The binder covers a patch of loops and neighboring strands on a C-type lectin domain-containing protein from Unidentata. The patch offers a tryptophan and small nonpolar side chains, bordered by polar and charged groups. All binding outcomes here are predictions drawn from computed structures of the complex, not measurements.

The target sequence is: MNQGNCYHVLETQESWNASQNRCLSLGATLAVFGDLEKLIGAMTVREPFNHWIGLHRSSEERWKWPDGTLFKNNFEVEGDGGCAYVKDRAVSSANCAVWKEGLCSLKGLMNHKLCRTT

The starting design, a helical minibinder of 84 residues, is: PSEEKVRKIAERAYRRLRELGLLEGGPSLEEMREIARLGLRYYLSQDDEDEKKFVNRVTNNYSKDMADKIFELVYEGLQEVLKE

Folding the sequences together gives this model.
Amino acid sequence: MNQGNCYHVLETQESWNASQNRCLSLGATLAVFGDLEKLIGAMTVREPFNHWIGLHRSSEERWKWPDGTLFKNNFEVEGDGGCAYVKDRAVSSANCAVWKEGLCSLKGLMNHKLCRTT
Amino acid sequence: PSEEKVRKIAERAYRRLRELGLLEGGPSLEEMREIARLGLRYYLSQDDEDEKKFVNRVTNNYSKDMADKIFELVYEGLQEVLKE
Repeated sequence: MNQGNCYHVLETQESWNASQNRCLSLGATLAVFGDLEKLIGAMTVREPFNHWIGLHRSSEERWKWPDGTLFKNNFEVEGDGGCAYVKDRAVSSANCAVWKEGLCSLKGLMNHKLCRTT
Repeated sequence: PSEEKVRKIAERAYRRLRELGLLEGGPSLEEMREIARLGLRYYLSQDDEDEKKFVNRVTNNYSKDMADKIFELVYEGLQEVLKE
């Protein structure tokens, strides 16, 4: 089994920080992934795909995942914002204070029935 | 309908700025009404152009700290009026 995460879409549109805190309350974080195409494929719902992910940065700093790990630049993040989101098939950035549904990476067996990805 | 919600959001956000002592450097009530209109439109549509208009209206005119406070207060007002 790939040790990738299961994903859960939050139903509330809120800031990046609020979304991260909500993911944390579920034992997760905002989404961490290495392969954008795998992430998109794992989401079987064909709704407009517009969700916060875990990449964030302070002004002028490099992108980081929620655990502080530096982003390896393995895909492009468009825009000048401080927080990243996936829209359709691309990663972009926006002001961290605006409002989007978050996407959580679930890492525990306790959330197994929410997992749709193998 | 939506103008009544816009008014409620704006008046709440403006009063909260006043309570926090942040009126200096912040929007007038009339400007807050325009900001709230754009924010409500963005929240309901989730459209990229609506987001740009909302964000730019705030970030182009106010400091980062003030802009962040405005976004927070407008969001709180949105949540209140949309529950009703």

Binder residues Y42 and Y43 in helix 2, F54 in helix 3, and V74, Y75 and L78 in helix 4 gather around target W99. Nearby, binder Q46 hydrogen-bonds to target Q13, and binder E51 pairs with target K100. Each mutant is made from and compared with the baseline, the best design so far.

Y42H, in helix 2, is predicted to weaken binding. Histidine keeps the tyrosine's packing against target W99 and its hydrogen bond to that residue's backbone, but loses target V98. The smaller ring may fill the site less well, even though binder E51 and V55 gain contact with target V98 and N95, respectively.

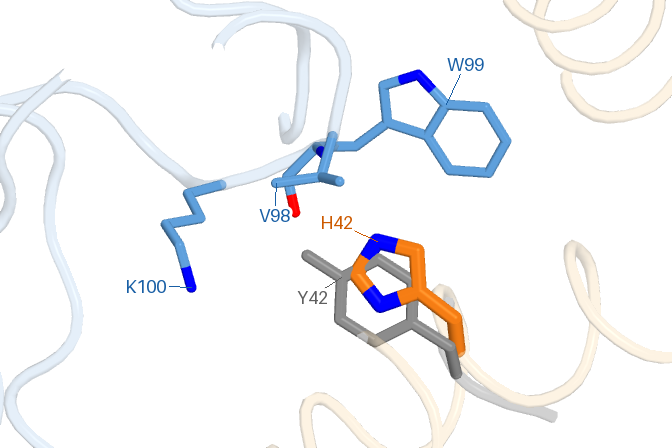
Y42H is shown with the old side chain in gray, the new one in orange, and target V98, W99 and K100 in blue. Throughout, dashed lines are the polar contacts of just the one model drawn; the text follows the consensus of the predictions, so the two can differ.

The helix 4 mutant Y75E is a far poorer predicted binder. The tyrosine lies against target Q13, E14 and W99 and hydrogen-bonds to the Q13 backbone. The mutant cannot be placed reliably on the target, plausibly because glutamate removes the ring and brings negative charge near E14.

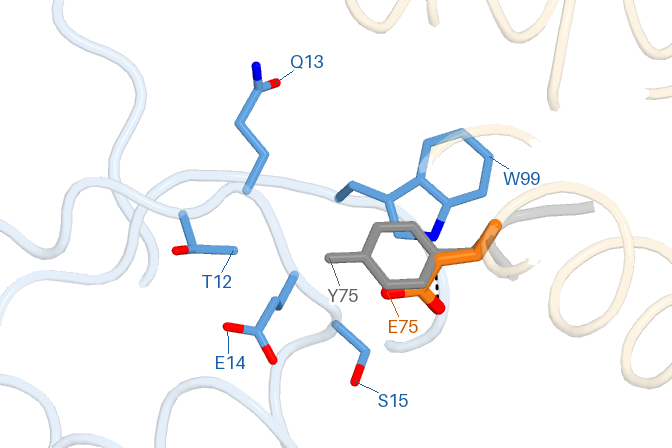
Y75E is shown beside target Q13, E14 and W99.

With L78R, also in helix 4, predicted affinity is lower. Arginine retains the leucine's contact with target W99 and adds a hydrogen bond to the Q13 backbone, but the binder shifts. Contacts form elsewhere, while binder Y43 and Q46 lose their hydrogen bonds to target Q13 and binder D48 leaves target K87. The rearrangement seems to cost more than it returns.

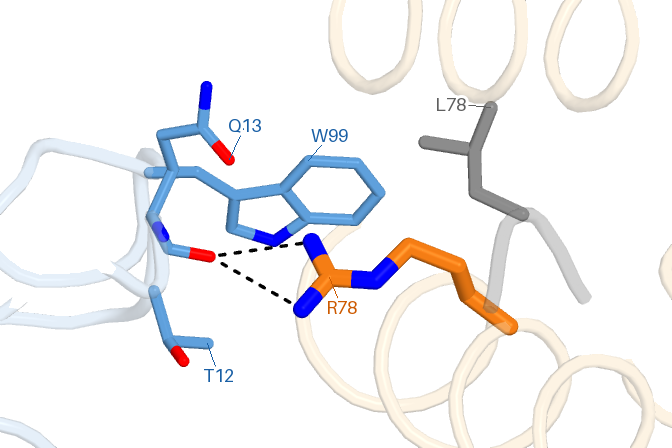
L78R appears with target T12, Q13 and W99.

Y42E is expected to reduce affinity sharply. No dependable bound arrangement emerges. A carboxylate is probably a poor substitute for a ring that rests on target V98 and W99 and can donate a hydrogen bond.

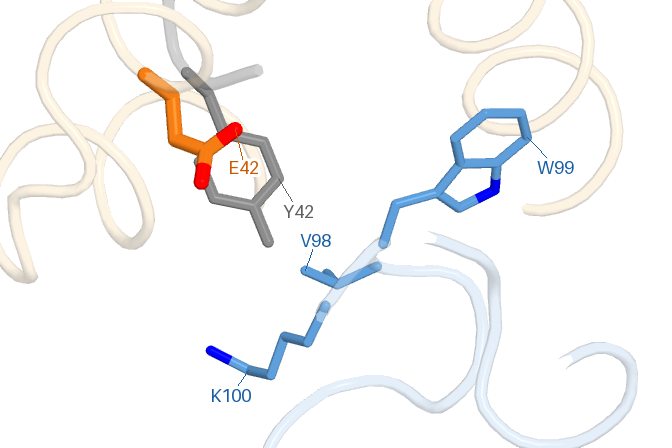
Y42E is drawn next to target V98, W99 and K100.

For E51N, in helix 3, predicted binding is greatly reduced. The shorter, neutral asparagine cannot reproduce the glutamate's salt bridge to target K100. That loss may be responsible, though the modeled complex is too uncertain to show it.

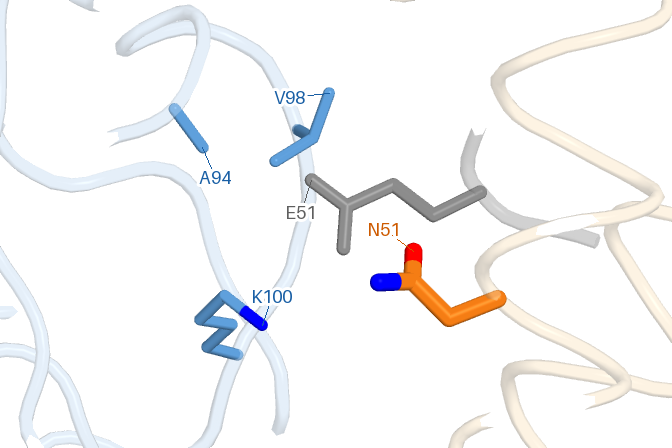
E51N is shown with target A94, V98 and K100.

Together, Y42F and Y43I are predicted to weaken binding severely. Phenylalanine lacks the hydroxyl for bonding to the target W99 backbone, and isoleucine replaces a ring that lies against target Q13 and W99. The binder finds no convincing placement, and the two changes cannot be judged separately.

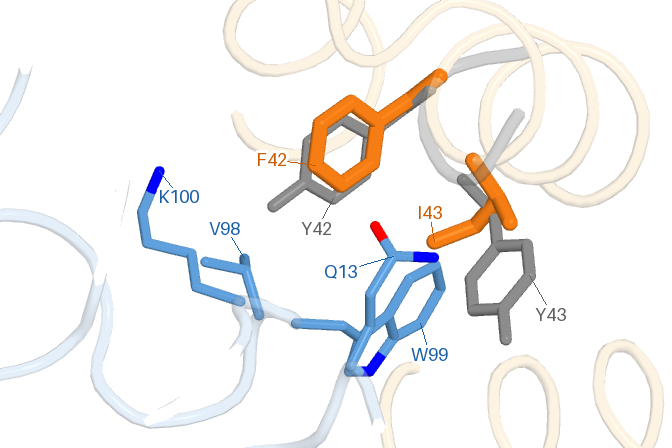
Y42F and Y43I are laid onto the baseline pose beside target Q13, V98, W99 and K100.

V74W, in helix 4, gives a much poorer predicted binder. Valine fits against target W99, whereas the mutant has no well-defined position on the target. A bulky indole may overcrowd the side chains around W99.

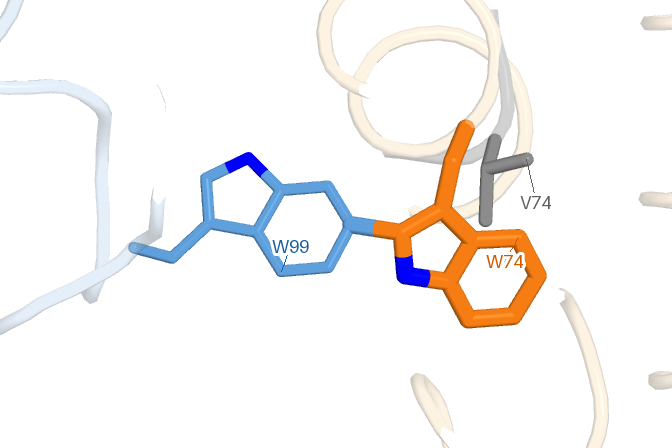
V74W is shown next to target W99.

The charge reversal E51K is expected to reduce affinity greatly. Lysine replaces the acidic partner of target K100 with a like charge. The resulting complex is uncertain, but as with asparagine, losing the attraction to K100 is a likely cause.

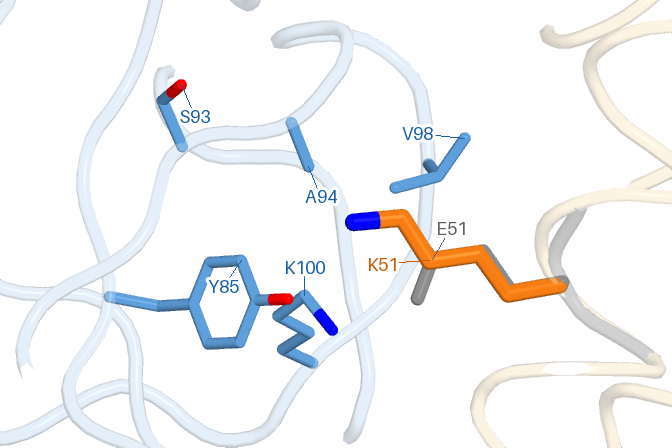
E51K is overlaid on the baseline pose near target Y85, V98 and K100.

Q46R, in the loop between helices 2 and 3, is predicted to strengthen binding. Arginine preserves the glutamine's packing and hydrogen bond with target Q13, and trades a hydrogen bond to the W99 backbone for a salt bridge with target E101. Its length and charge appear to suit this acidic edge. The change enters the baseline.

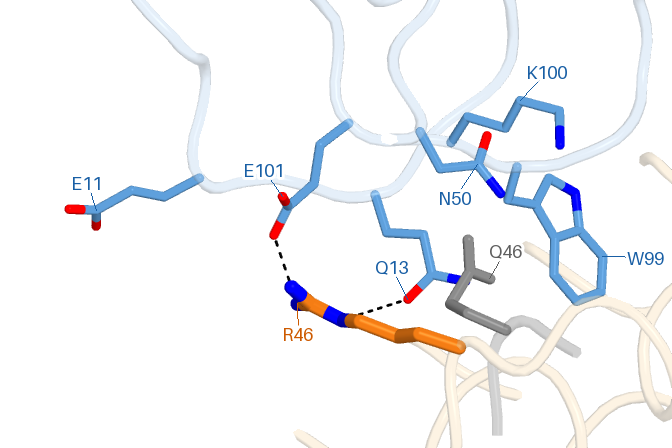
Q46R appears among target Q13, W99, K100 and E101.

With Y42W, predicted affinity is far lower. Tryptophan contacts target V98 and W99 but lacks the tyrosine's hydrogen bond to the W99 backbone, and binder R46 loses its bond to target Q13. A larger ring evidently does not make up for these polar contacts.

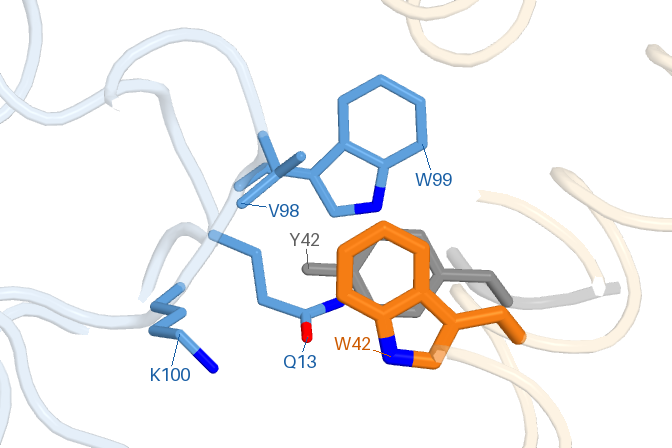
Y42W is drawn with target Q13, V98, W99 and K100.

Y42A is predicted to weaken binding drastically. Alanine makes no lasting contact with the target, and the hydrogen bond from binder R46 to target Q13 again disappears. This suggests that the tyrosine both grips target W99 and helps position the adjacent binder loop.

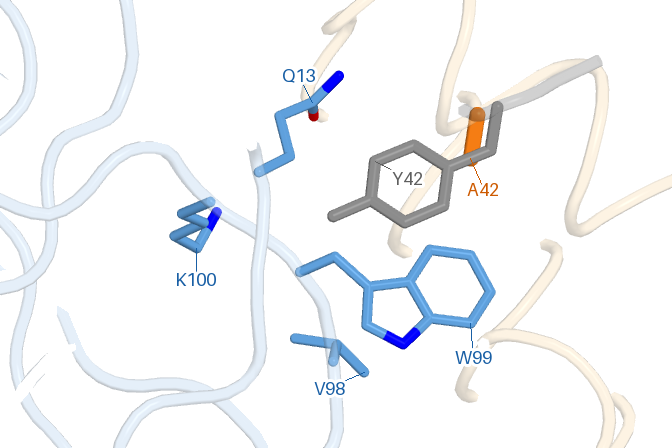
Y42A is shown near target Q13, V98, W99 and K100.

The Y75H mutant is a better predicted binder. Histidine keeps the hydrogen bond to the target Q13 backbone and the packing against E14 and W99, giving up only the packing on Q13. Unlike glutamate, it still supplies a ring and a hydrogen-bond donor, although the contacts do not explain its advantage over tyrosine. H75 joins R46 in the baseline.

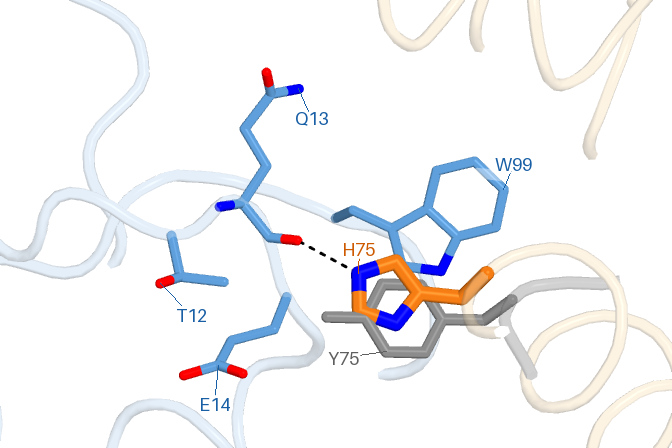
Y75H appears beside target Q13, E14 and W99.

The paired helix 3 changes F54L and V55S are expected to enhance affinity. Leucine takes over the phenylalanine's contact with target W99, while serine only grazes target V98, where valine had packed. New hydrogen bonds link binder Y42 to target K100, binder D48 to target Y85, and the binder F71 backbone to target W99. Meanwhile binder Y43 leaves W99, and binder E51 loses its salt bridge to K100. Smaller side chains may let the surfaces settle differently, but neither change can be credited alone. Both are carried forward.

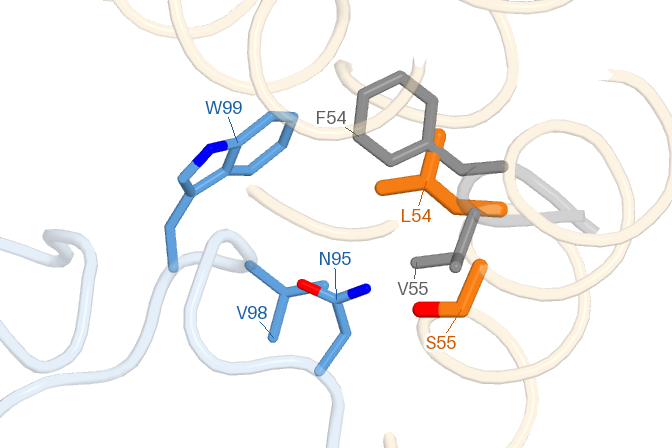
F54L and V55S are shown with target N95, V98 and W99.

When Y42L is combined with D68E in helix 4, predicted binding is reduced. Leucine still rests on target W99 but cannot form the tyrosine's hydrogen bonds to the W99 backbone and K100, and binder R46 loses its bond to target Q13. At position 68, aspartate skims target N95 and A97, and glutamate only A97. The lost bonds offer a plausible explanation, though the two effects are not separated.

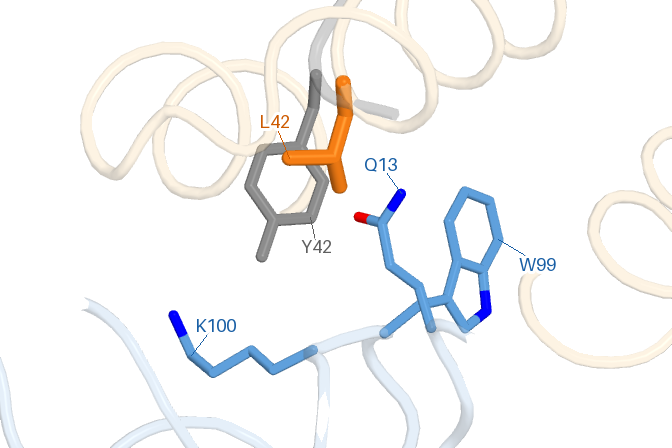
Y42L is drawn beside target Q13, W99 and K100.

Y43K leaves predicted affinity much lower. The tyrosine lies against target Q13 and hydrogen-bonds to it through its own backbone. Lysine hardly meets Q13, and binder R46 also loses its bond there, so the ring may help organize this corner of the interface.

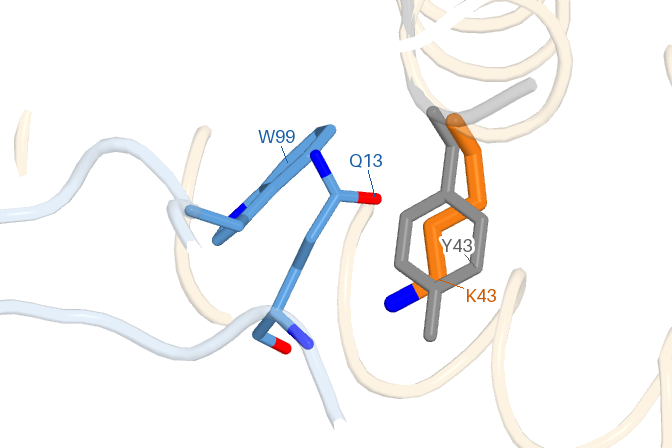
Y43K is shown with target Q13 and W99.

With D68Q, predicted binding is essentially unchanged. Aspartate only brushes target N95 and A97, and glutamine makes no persistent contact, as might be expected at a peripheral position. The baseline keeps D68.

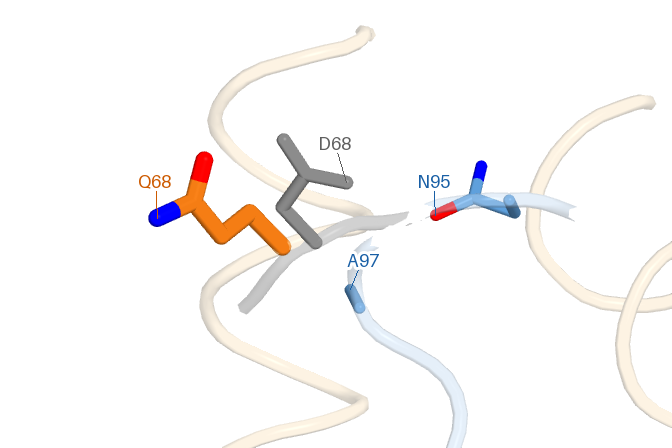
D68Q appears near target N95 and A97.

The best design overall carries Q46R, F54L, V55S and Y75H. It is a far better predicted binder than the starting design, and its interface is modeled with confidence.

Its sequence is: PSEEKVRKIAERAYRRLRELGLLEGGPSLEEMREIARLGLRYYLSRDDEDEKKLSNRVTNNYSKDMADKIFELVHEGLQEVLKE

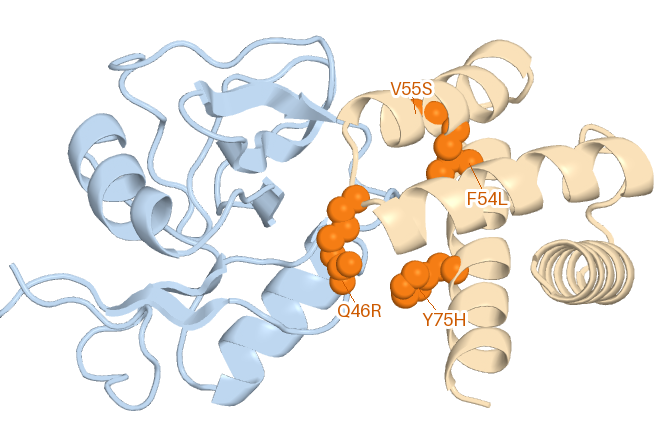
The final complex shows the target in pale blue and the binder in pale orange, with the side chains of Q46R, F54L, V55S and Y75H as orange spheres.

The predictions favor a binder that surrounds target W99 with moderately sized nonpolar side chains, here L54, V74 and L78, while F71 covers target A97 and V98. Rings that also hydrogen-bond to the target backbone complete the enclosure: tyrosine is preferred at binder position 42 over every replacement tried, and histidine at 75. Binder Y43 and R46 hold target Q13, with the arginine also reaching target E101.

An acidic partner for target K100 also appears favored, supplied by binder E51 at the start and D48 in the final design. Serine suits position 55, at least alongside L54, and position 68 seems to contribute little. The changes to avoid, by these predictions, are glutamate at 42 or 75, lysine at 43, arginine at 78, great bulk at 74, and removal of the acid at 51 while it pairs with K100.